Our starting design is an antibody Fv that sits against a bacterial GxxExxY protein, at a site where helices meet a loop and a strand.

Target: MILYTEIMIQIIQAKLSYKLVGLCFQVHNELGRFCREKQYSDLLETLLLEYNIRFHKEVFIDNETRSNKPDYIIEDTIIIDLKAKRVITKEDYYQMQRYLKNSNIQLGIIVNFRDSFLKPKRVINTSFNHS

Starting design: VH: QVQLVQSGAEVKKPGSSVKVSCKASGYTLSKGIQHWVRQAPGQGLEWIGYINPLFHEIEYNQKFKDKATITADESTNTAYMELSSLRSEDTAVYYCARLTQNRGYWGQGTLVTVSS VL: DIQMTQSPSTLSASVGDRVTITCSASSSIYYIHWYQQKPGKAPKLLIYTTTKLASGVPARFSGSGSGTEFTLTISSLQPDDFATYYCHQVSSDSTTFGQGTKVEVK

Structure prediction before any mutation:
Amino acid sequence: MILYTEIMIQIIQAKLSYKLVGLCFQVHNELGRFCREKQYSDLLETLLLEYNIRFHKEVFIDNETRSNKPDYIIEDTIIIDLKAKRVITKEDYYQMQRYLKNSNIQLGIIVNFRDSFLKPKRVINTSFNHS
Amino acid sequence: QVQLVQSGAEVKKPGSSVKVSCKASGYTLSKGIQHWVRQAPGQGLEWIGYINPLFHEIEYNQKFKDKATITADESTNTAYMELSSLRSEDTAVYYCARLTQNRGYWGQGTLVTVSS
Amino acid sequence: DIQMTQSPSTLSASVGDRVTITCSASSSIYYIHWYQQKPGKAPKLLIYTTTKLASGVPARFSGSGSGTEFTLTISSLQPDDFATYYCHQVSSDSTTFGQGTKVEVK
């Protein structure tokens, strides 16, 4: 019972994550690697609407730090974090873990558009509560 | 300006099939999802399925999985829905539609009448 | 599958009345859309993403709600507003319409 339920959750997340990553590749192909994070998030948001992928967008206060970029919660099952920086750091992974734990969401994806080839990073919530 | 233009009305005998076309203009079919919806006389809207060419994905309402076949021809920018093994209860107006979270474009509808 | 249930199924009203139509979802959803349909015509989008008016829709139409409960309100019914109204949700793998609410002349 429990194992079957977890497999079915992963299948659903695998299908949704495949589509989500596919849209990120389209964003990267269209805008290239040297845009600002907001430009990537604006285009991704347009595609999410067009392809009927539901989301919540968190609103950040005005801030100059890299950690202040928009977060998307995709269909209450995936958090995606968009970056436009030279390298993804351990702090980025720690931030994603905090988001996942605070929301009790199982899967996070970090996407850095500055990369020449998009290499989405999967982060699994180590404290995920199935209840 | 998005337009969806459907093929004309059809009168069919029970047991036959029909193929309804939906030509898009002002919009490229491969850049979105095309839905099919039917409405029997005096009844509400009933979703049949969609085609998503970008991800090579076709999804059906379970009720129509053995009844409808949805395809698209990107070279002519036209979507199709074929209904098989027609019965009298399949008499309805059939719409193609582009239904997104912020847009709703509909074809004019195609009346399919199934009678002896 | 998400089921969408509208209330009432039929509503008799007079010009000038305030009309409220509700839509309940079987589980929580992010957004709802409202369509208007007149006999012999395709549905027309009125409200999208719960509260936003579609282009050309009069300000007497408004939408509200969240979670599983949503409403469409017509502040002062006009003759052009006698029609059937559908709530609608769409997601990456499903599309659901409510059963419809017919607003007719009292």

All structures and binding outcomes here are computed, and none is measured. Numbering is sequential along each chain. Binder residues are marked VH or VL, and unmarked residues belong to the target.

At the outset, VH CDR2 lies against K15, K19 and Y51. VH CDR3 holds the stretch from L48 to R54, with VH R98 and VH R103 forming salt bridges to E50. VL Y30 rests on R54, F55, H56, E75 and D76. We compare each step with the reference, the best design so far.

## Step 1

VH Y50F with VH E59F is predicted to strengthen binding, and both changes enter the reference. VH 50 loses a faint contact with K19, while VH 59 trades its salt bridge to K15 for a glancing touch. These contacts don't explain the gain.

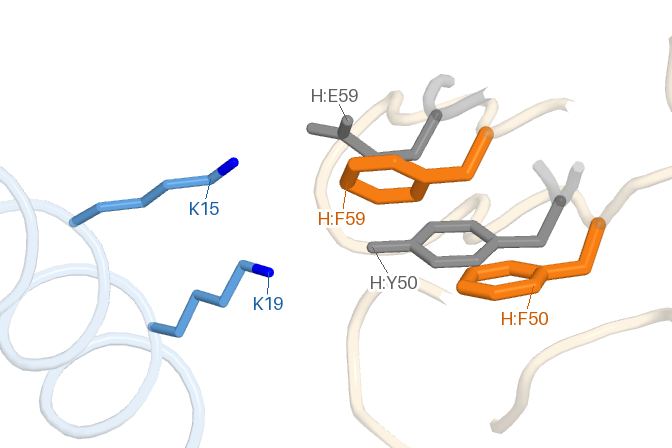
VH E59F and VH Y50F near K15 and K19, with old side chains gray, new ones orange and target residues blue. Here and below, any dashes link polar atoms that lie close in one sampled model; the text counts only contacts that most of the models share.

## Step 2

Together, VH N102I, VL Y30W and VL S91T are predicted to strengthen binding, so we carry them forward. The isoleucine reaches E50 as well as L49, and the threonine settles against R54. The tryptophan gives up hydrogen bonds to D76 but covers the same patch plus E75. VH T100 and VH R103 also engage E50. Fuller packing may be the reason, though no change is isolated.

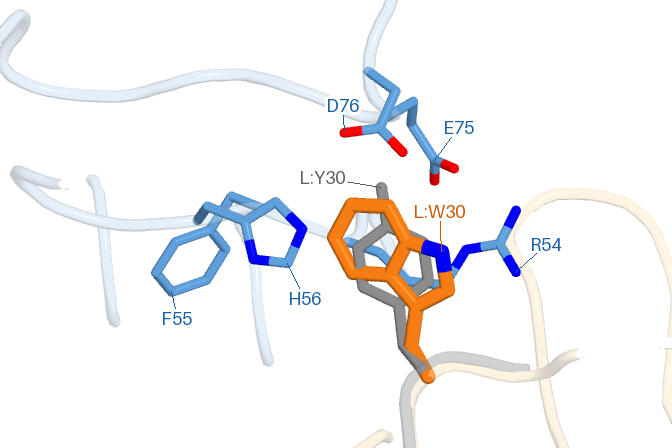
VL Y30W with R54, F55, H56, E75 and D76.

## Step 3

VH K31P and VH I102A are predicted to weaken binding, and we drop them. With proline, VH 31 loses its backbone hydrogen bond to Y51. The short alanine keeps L49 but no longer reaches E50. Either loss could contribute.

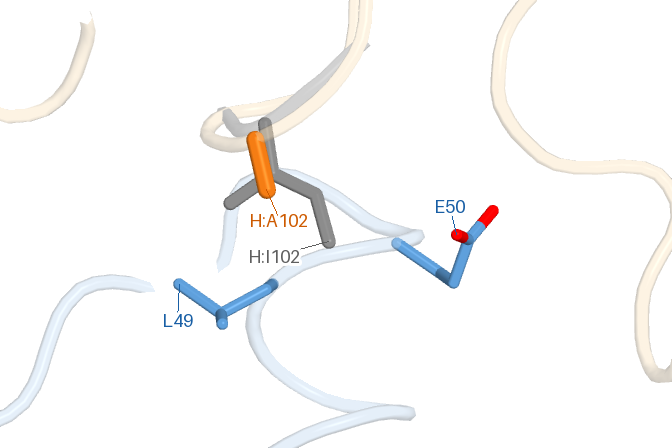
VH I102A beside L49 and E50.

## Step 4

Next come VH L99P and VL S92A, which are predicted to weaken binding and are discarded. Both positions lose backbone hydrogen bonds to N52, and the binder shifts. Proline restricts the backbone and lacks an amide hydrogen, so it may suit this loop poorly.

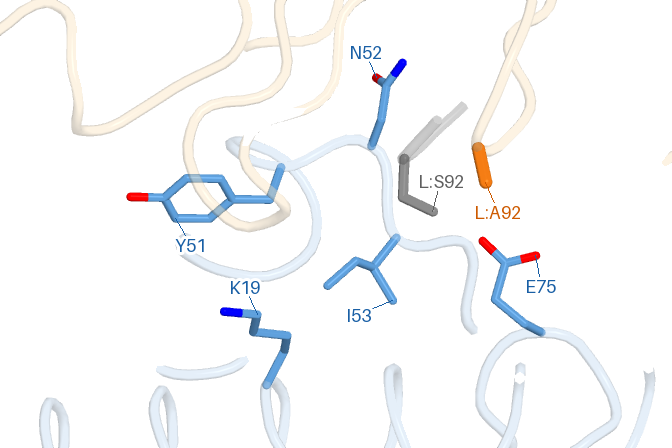
VL S92A with N52, I53 and E75.

## Step 5

VH G32A, VH F55R, VH R103D and VL S92I are predicted to weaken binding greatly, so the reference stands. The binder can't be placed reliably, leaving only the old contacts to reason from. Arginine replaces a ring nestled among Y18, K19, L23 and Y51, and aspartate puts a negative charge where E50 had a positive partner. Both are plausible costs.

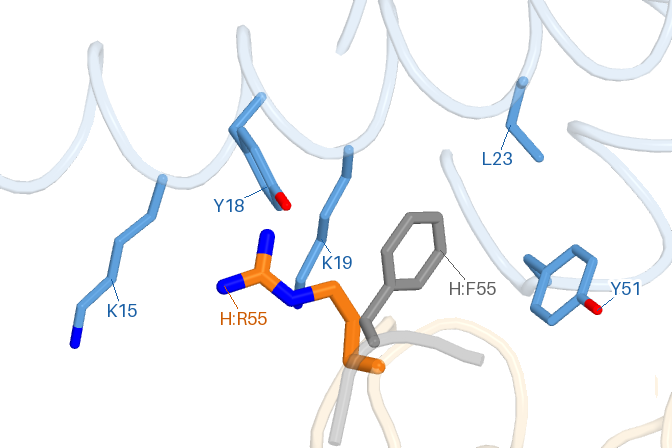
VH F55R with Y18, K19, L23 and Y51.

## Step 6

Pairing VH R103K with VL Q89W is predicted to weaken binding, and neither stays. Lysine keeps the charge but loses the salt bridge to E50. VL 89 only grazes R54 before and after, so the added bulk finds no new partner. We can't separate their effects.

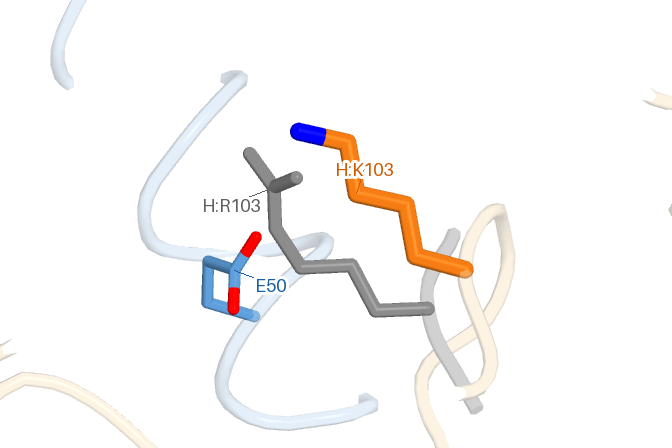
VH R103K beside E50.

## Step 7

VH G32S, VH Q101N and VL I32A are predicted to weaken binding and are set aside. Both new VH residues hydrogen-bond to E50, while VL 32 stays off the target. But the glutamine's network with L48, L49, N52 and I53 disappears, which probably outweighs the new bonds.

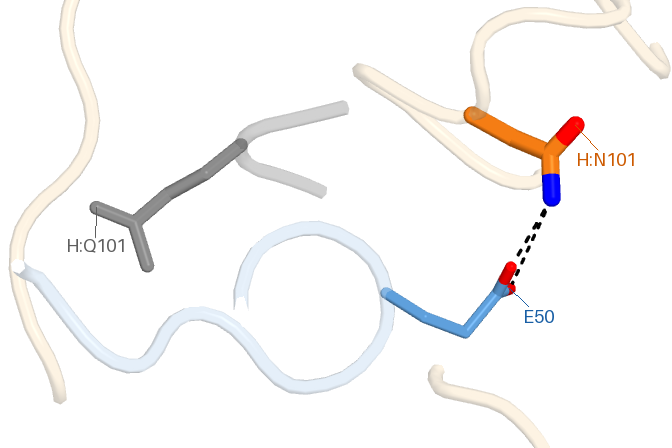
VH Q101N near E50, with the old binder laid onto the new pose.

## Step 8

The combination of VH G32D, VH I33R and VH I102V is predicted to weaken binding sharply, and we leave it behind. No reliable placement emerges. VH I33 had leaned on Y51, and a long, charged arginine may fit badly against that ring.

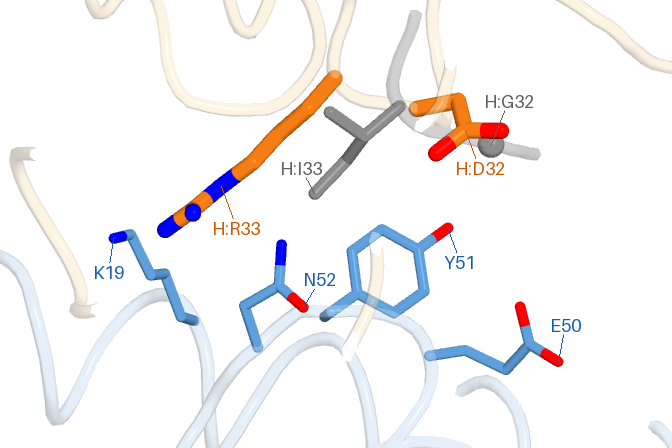
VH I33R and VH G32D with E50, Y51 and N52.

## Step 9

With VH F55Y and VH E57S, predicted binding is about unchanged, and the reference holds. Of the phenylalanine's partners, tyrosine keeps only K19, and serine gives up the salt bridge to that lysine. VH L54 picks up K19 and L23, perhaps compensating.

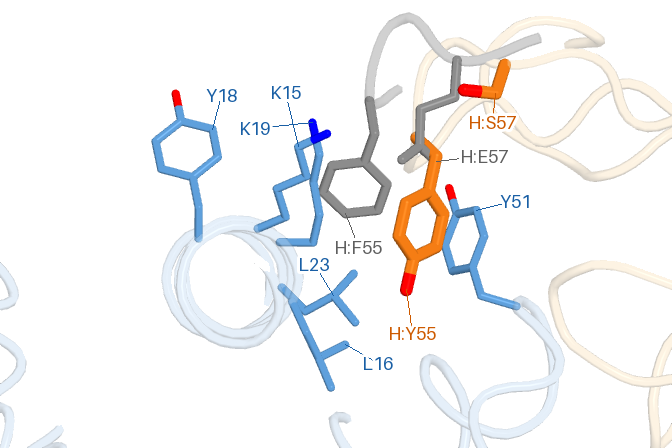
VH F55Y and VH E57S with Y18, K19, L23 and Y51.

## Step 10

VH I102R and VL W30Y are predicted to weaken binding, so neither is kept. Tyrosine covers the same patch as tryptophan and restores hydrogen bonds to D76. Arginine, however, leaves L49 and E50 and merely brushes T46, while VH T100 and VH R103 lose E50. That makes VH 102 the likelier cause.

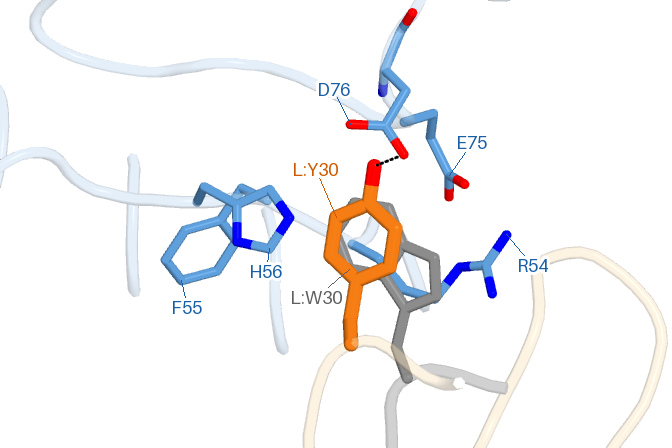
VL W30Y with R54, F55, H56, E75 and D76.

## Step 11

VH S30M, VH Q101M and VH R103N leave predicted binding about level, and we keep the reference. VH 30 still only skims Y51. VH M101 loses the glutamine's side-chain hydrogen bonds, but keeps the backbone bonds and packing at L49 and N52 and adds R54. VH 103 loses its salt bridge to E50, so that bridge appears dispensable in this combination.

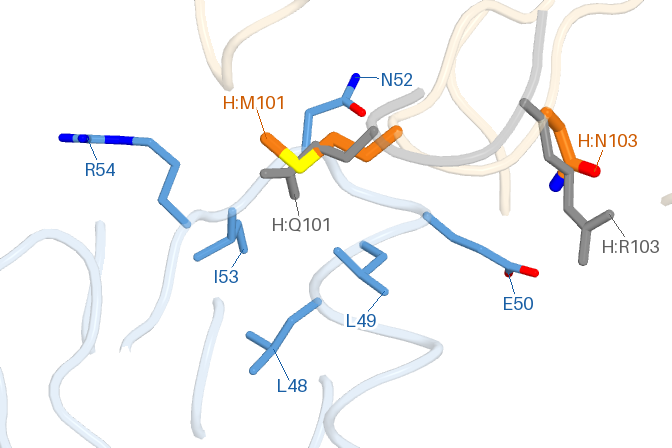
VH Q101M and VH R103N with L49, E50, N52 and R54.

## Step 12

Taken together, VH L54F, VH L99S, VH I102Q and VH R103H are predicted to weaken binding severely, and all are dropped. The binder moves, with VH 54 leaving Y51 for F25, Q26 and N29. VH 99 bonds to E50 instead of N52, while VH 98, VH 102 and VH 103 lose their hold on E50. The new contacts apparently can't replace the old grip.

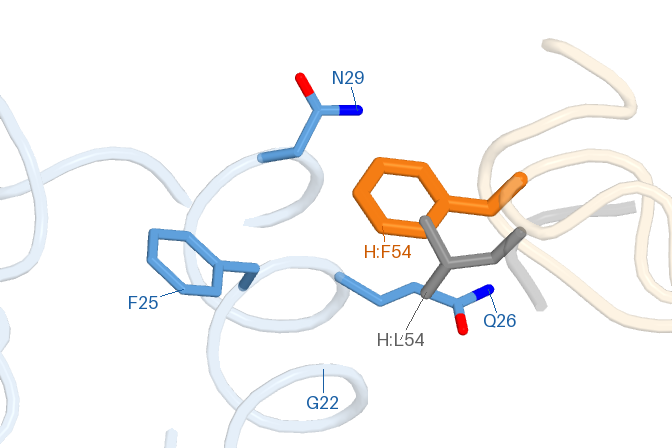
VH L54F near F25, Q26 and N29, with the old binder laid onto the new pose.

## Step 13

VH G32D with VL S92R is predicted to make little difference to binding, so the reference remains. Arginine keeps the backbone bond to N52 and adds a salt bridge to E75, while VH E57 loses its bridge to K19. The aspartate makes no lasting contact. Its tolerance here suggests it wasn't the sole problem in step 8.

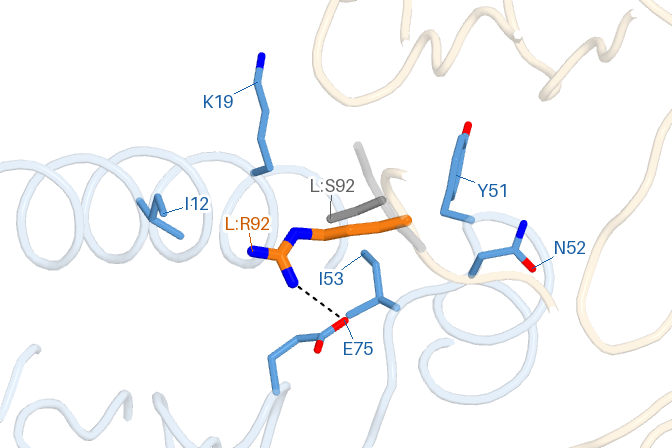
VL S92R with N52, I53 and E75.

## Step 14

Now VH F55S, VL T91S and VL S92K are predicted to weaken binding greatly, and none survives. The binder shifts, VL 91 loosens from R54, and VL 92 loses its bond to N52. VH S55 keeps none of the ring's contacts. Since tyrosine was tolerated there, an aromatic side chain may matter.

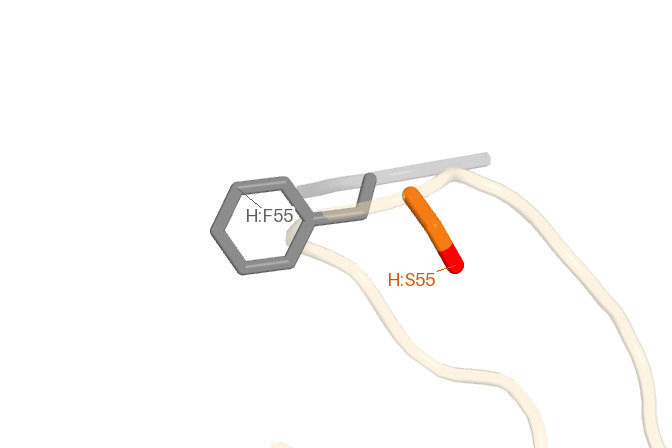
VH F55S, with the old binder laid onto the new pose and no target residue near enough to draw.

## Step 15

VH I33V, VH T100S, VL S92M and VL D93W are predicted to strengthen binding, giving us a new reference. The smaller VH residues keep their respective contacts with Y51 and E50. As the binder shifts, VL M92 trades the backbone bond to N52 for packing among I12, L16, I53 and E75. VL W93 reaches I9, where aspartate had no steady partner. Covering this largely hydrophobic surface probably helps, though the changes share the credit.

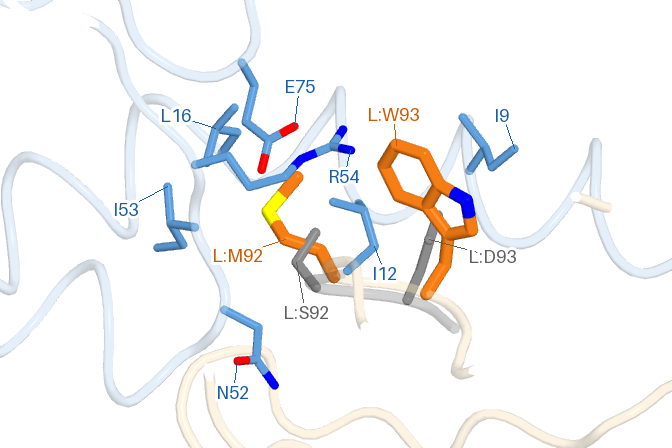
VL S92M and VL D93W near I9, I12, L16 and I53, with the old binder laid onto the new pose.

## Step 16

Combining VH N52F, VH L54W, VL W30Y and VL T91Y is predicted to weaken binding sharply, so the reference stays. VH 52 still touches Y51 but loses its hydrogen bond to that backbone. In the shifted pose, VH 54 leaves K19, L23 and Y51, and VL 30 covers less, although VL Y91 gains E75. The larger rings may crowd VH CDR2.

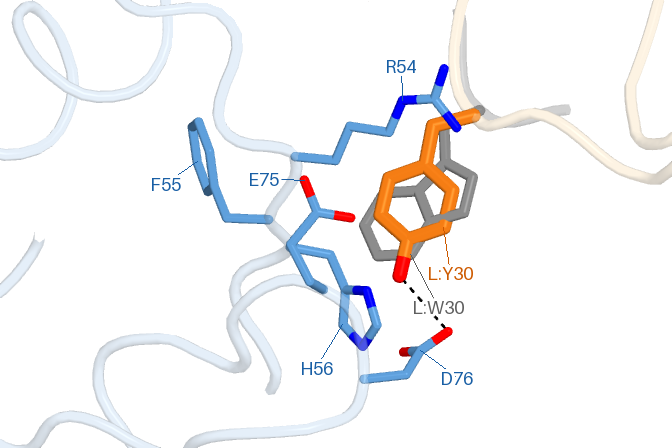
VL W30Y beside R54, F55, H56, E75 and D76.

## Step 17

VH N52G and VL M92L are predicted to weaken binding and aren't adopted. Glycine loses the hydrogen bond to Y51, and the binder shifts. Leucine regains the backbone bond to N52 but loses I12, L16, I53 and E75. Its branched side chain may not reach where flexible methionine does.

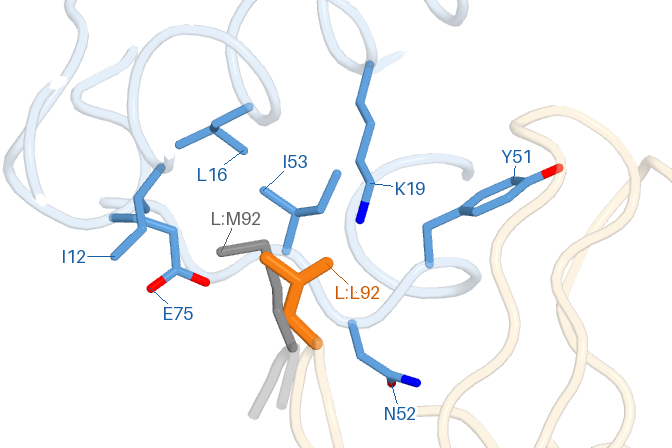
VL M92L with I12, L16, N52, I53 and E75.

## What this target wants

The best design comes from step 15 and is predicted to bind far more strongly than the start. It carries VH I33V, VH Y50F, VH E59F, VH T100S and VH N102I, along with VL Y30W, VL S91T, VL S92M and VL D93W.

Final design: VH: QVQLVQSGAEVKKPGSSVKVSCKASGYTLSKGVQHWVRQAPGQGLEWIGFINPLFHEIFYNQKFKDKATITADESTNTAYMELSSLRSEDTAVYYCARLSQIRGYWGQGTLVTVSS VL: DIQMTQSPSTLSASVGDRVTITCSASSSIWYIHWYQQKPGKAPKLLIYTTTKLASGVPARFSGSGSGTEFTLTISSLQPDDFATYYCHQVTMWSTTFGQGTKVEVK

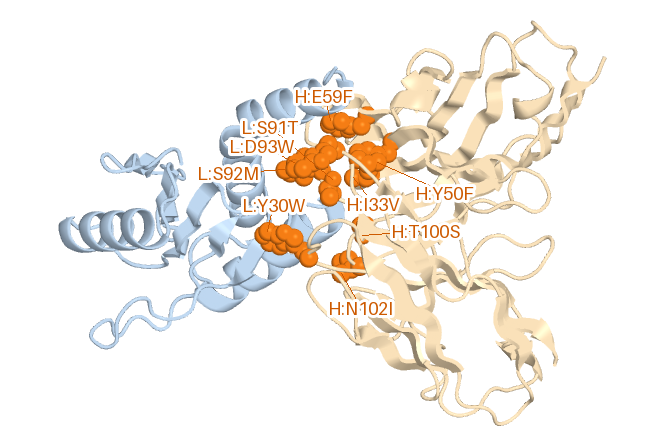
The final complex, with the target pale blue, the binder pale orange and side chains that differ from the start as orange spheres.

The predictions favor a firm hold on L49 through N52. That means backbone hydrogen bonds from VH 99 and VH 101, isoleucine at VH 102, and, facing E50, a small hydroxyl residue at VH 100 with arginines at VH 98 and, less strictly, VH 103. Around Y51, they favor aliphatic residues at VH 33 and VH 54 and asparagine at VH 52.

They also favor hydrophobic cover from M8 to L16, supplied by rings at VH 55, VH 59 and VL 93 and methionine at VL 92. Tryptophan at VL 30 and threonine at VL 91 cover the patch around R54.

Because the changes came in groups, the warnings are inferences: avoid proline at VH 99, large rings at VH 54, loss of the ring at VH 55, arginine at VH 33 or VH 102, and negative charge facing E50.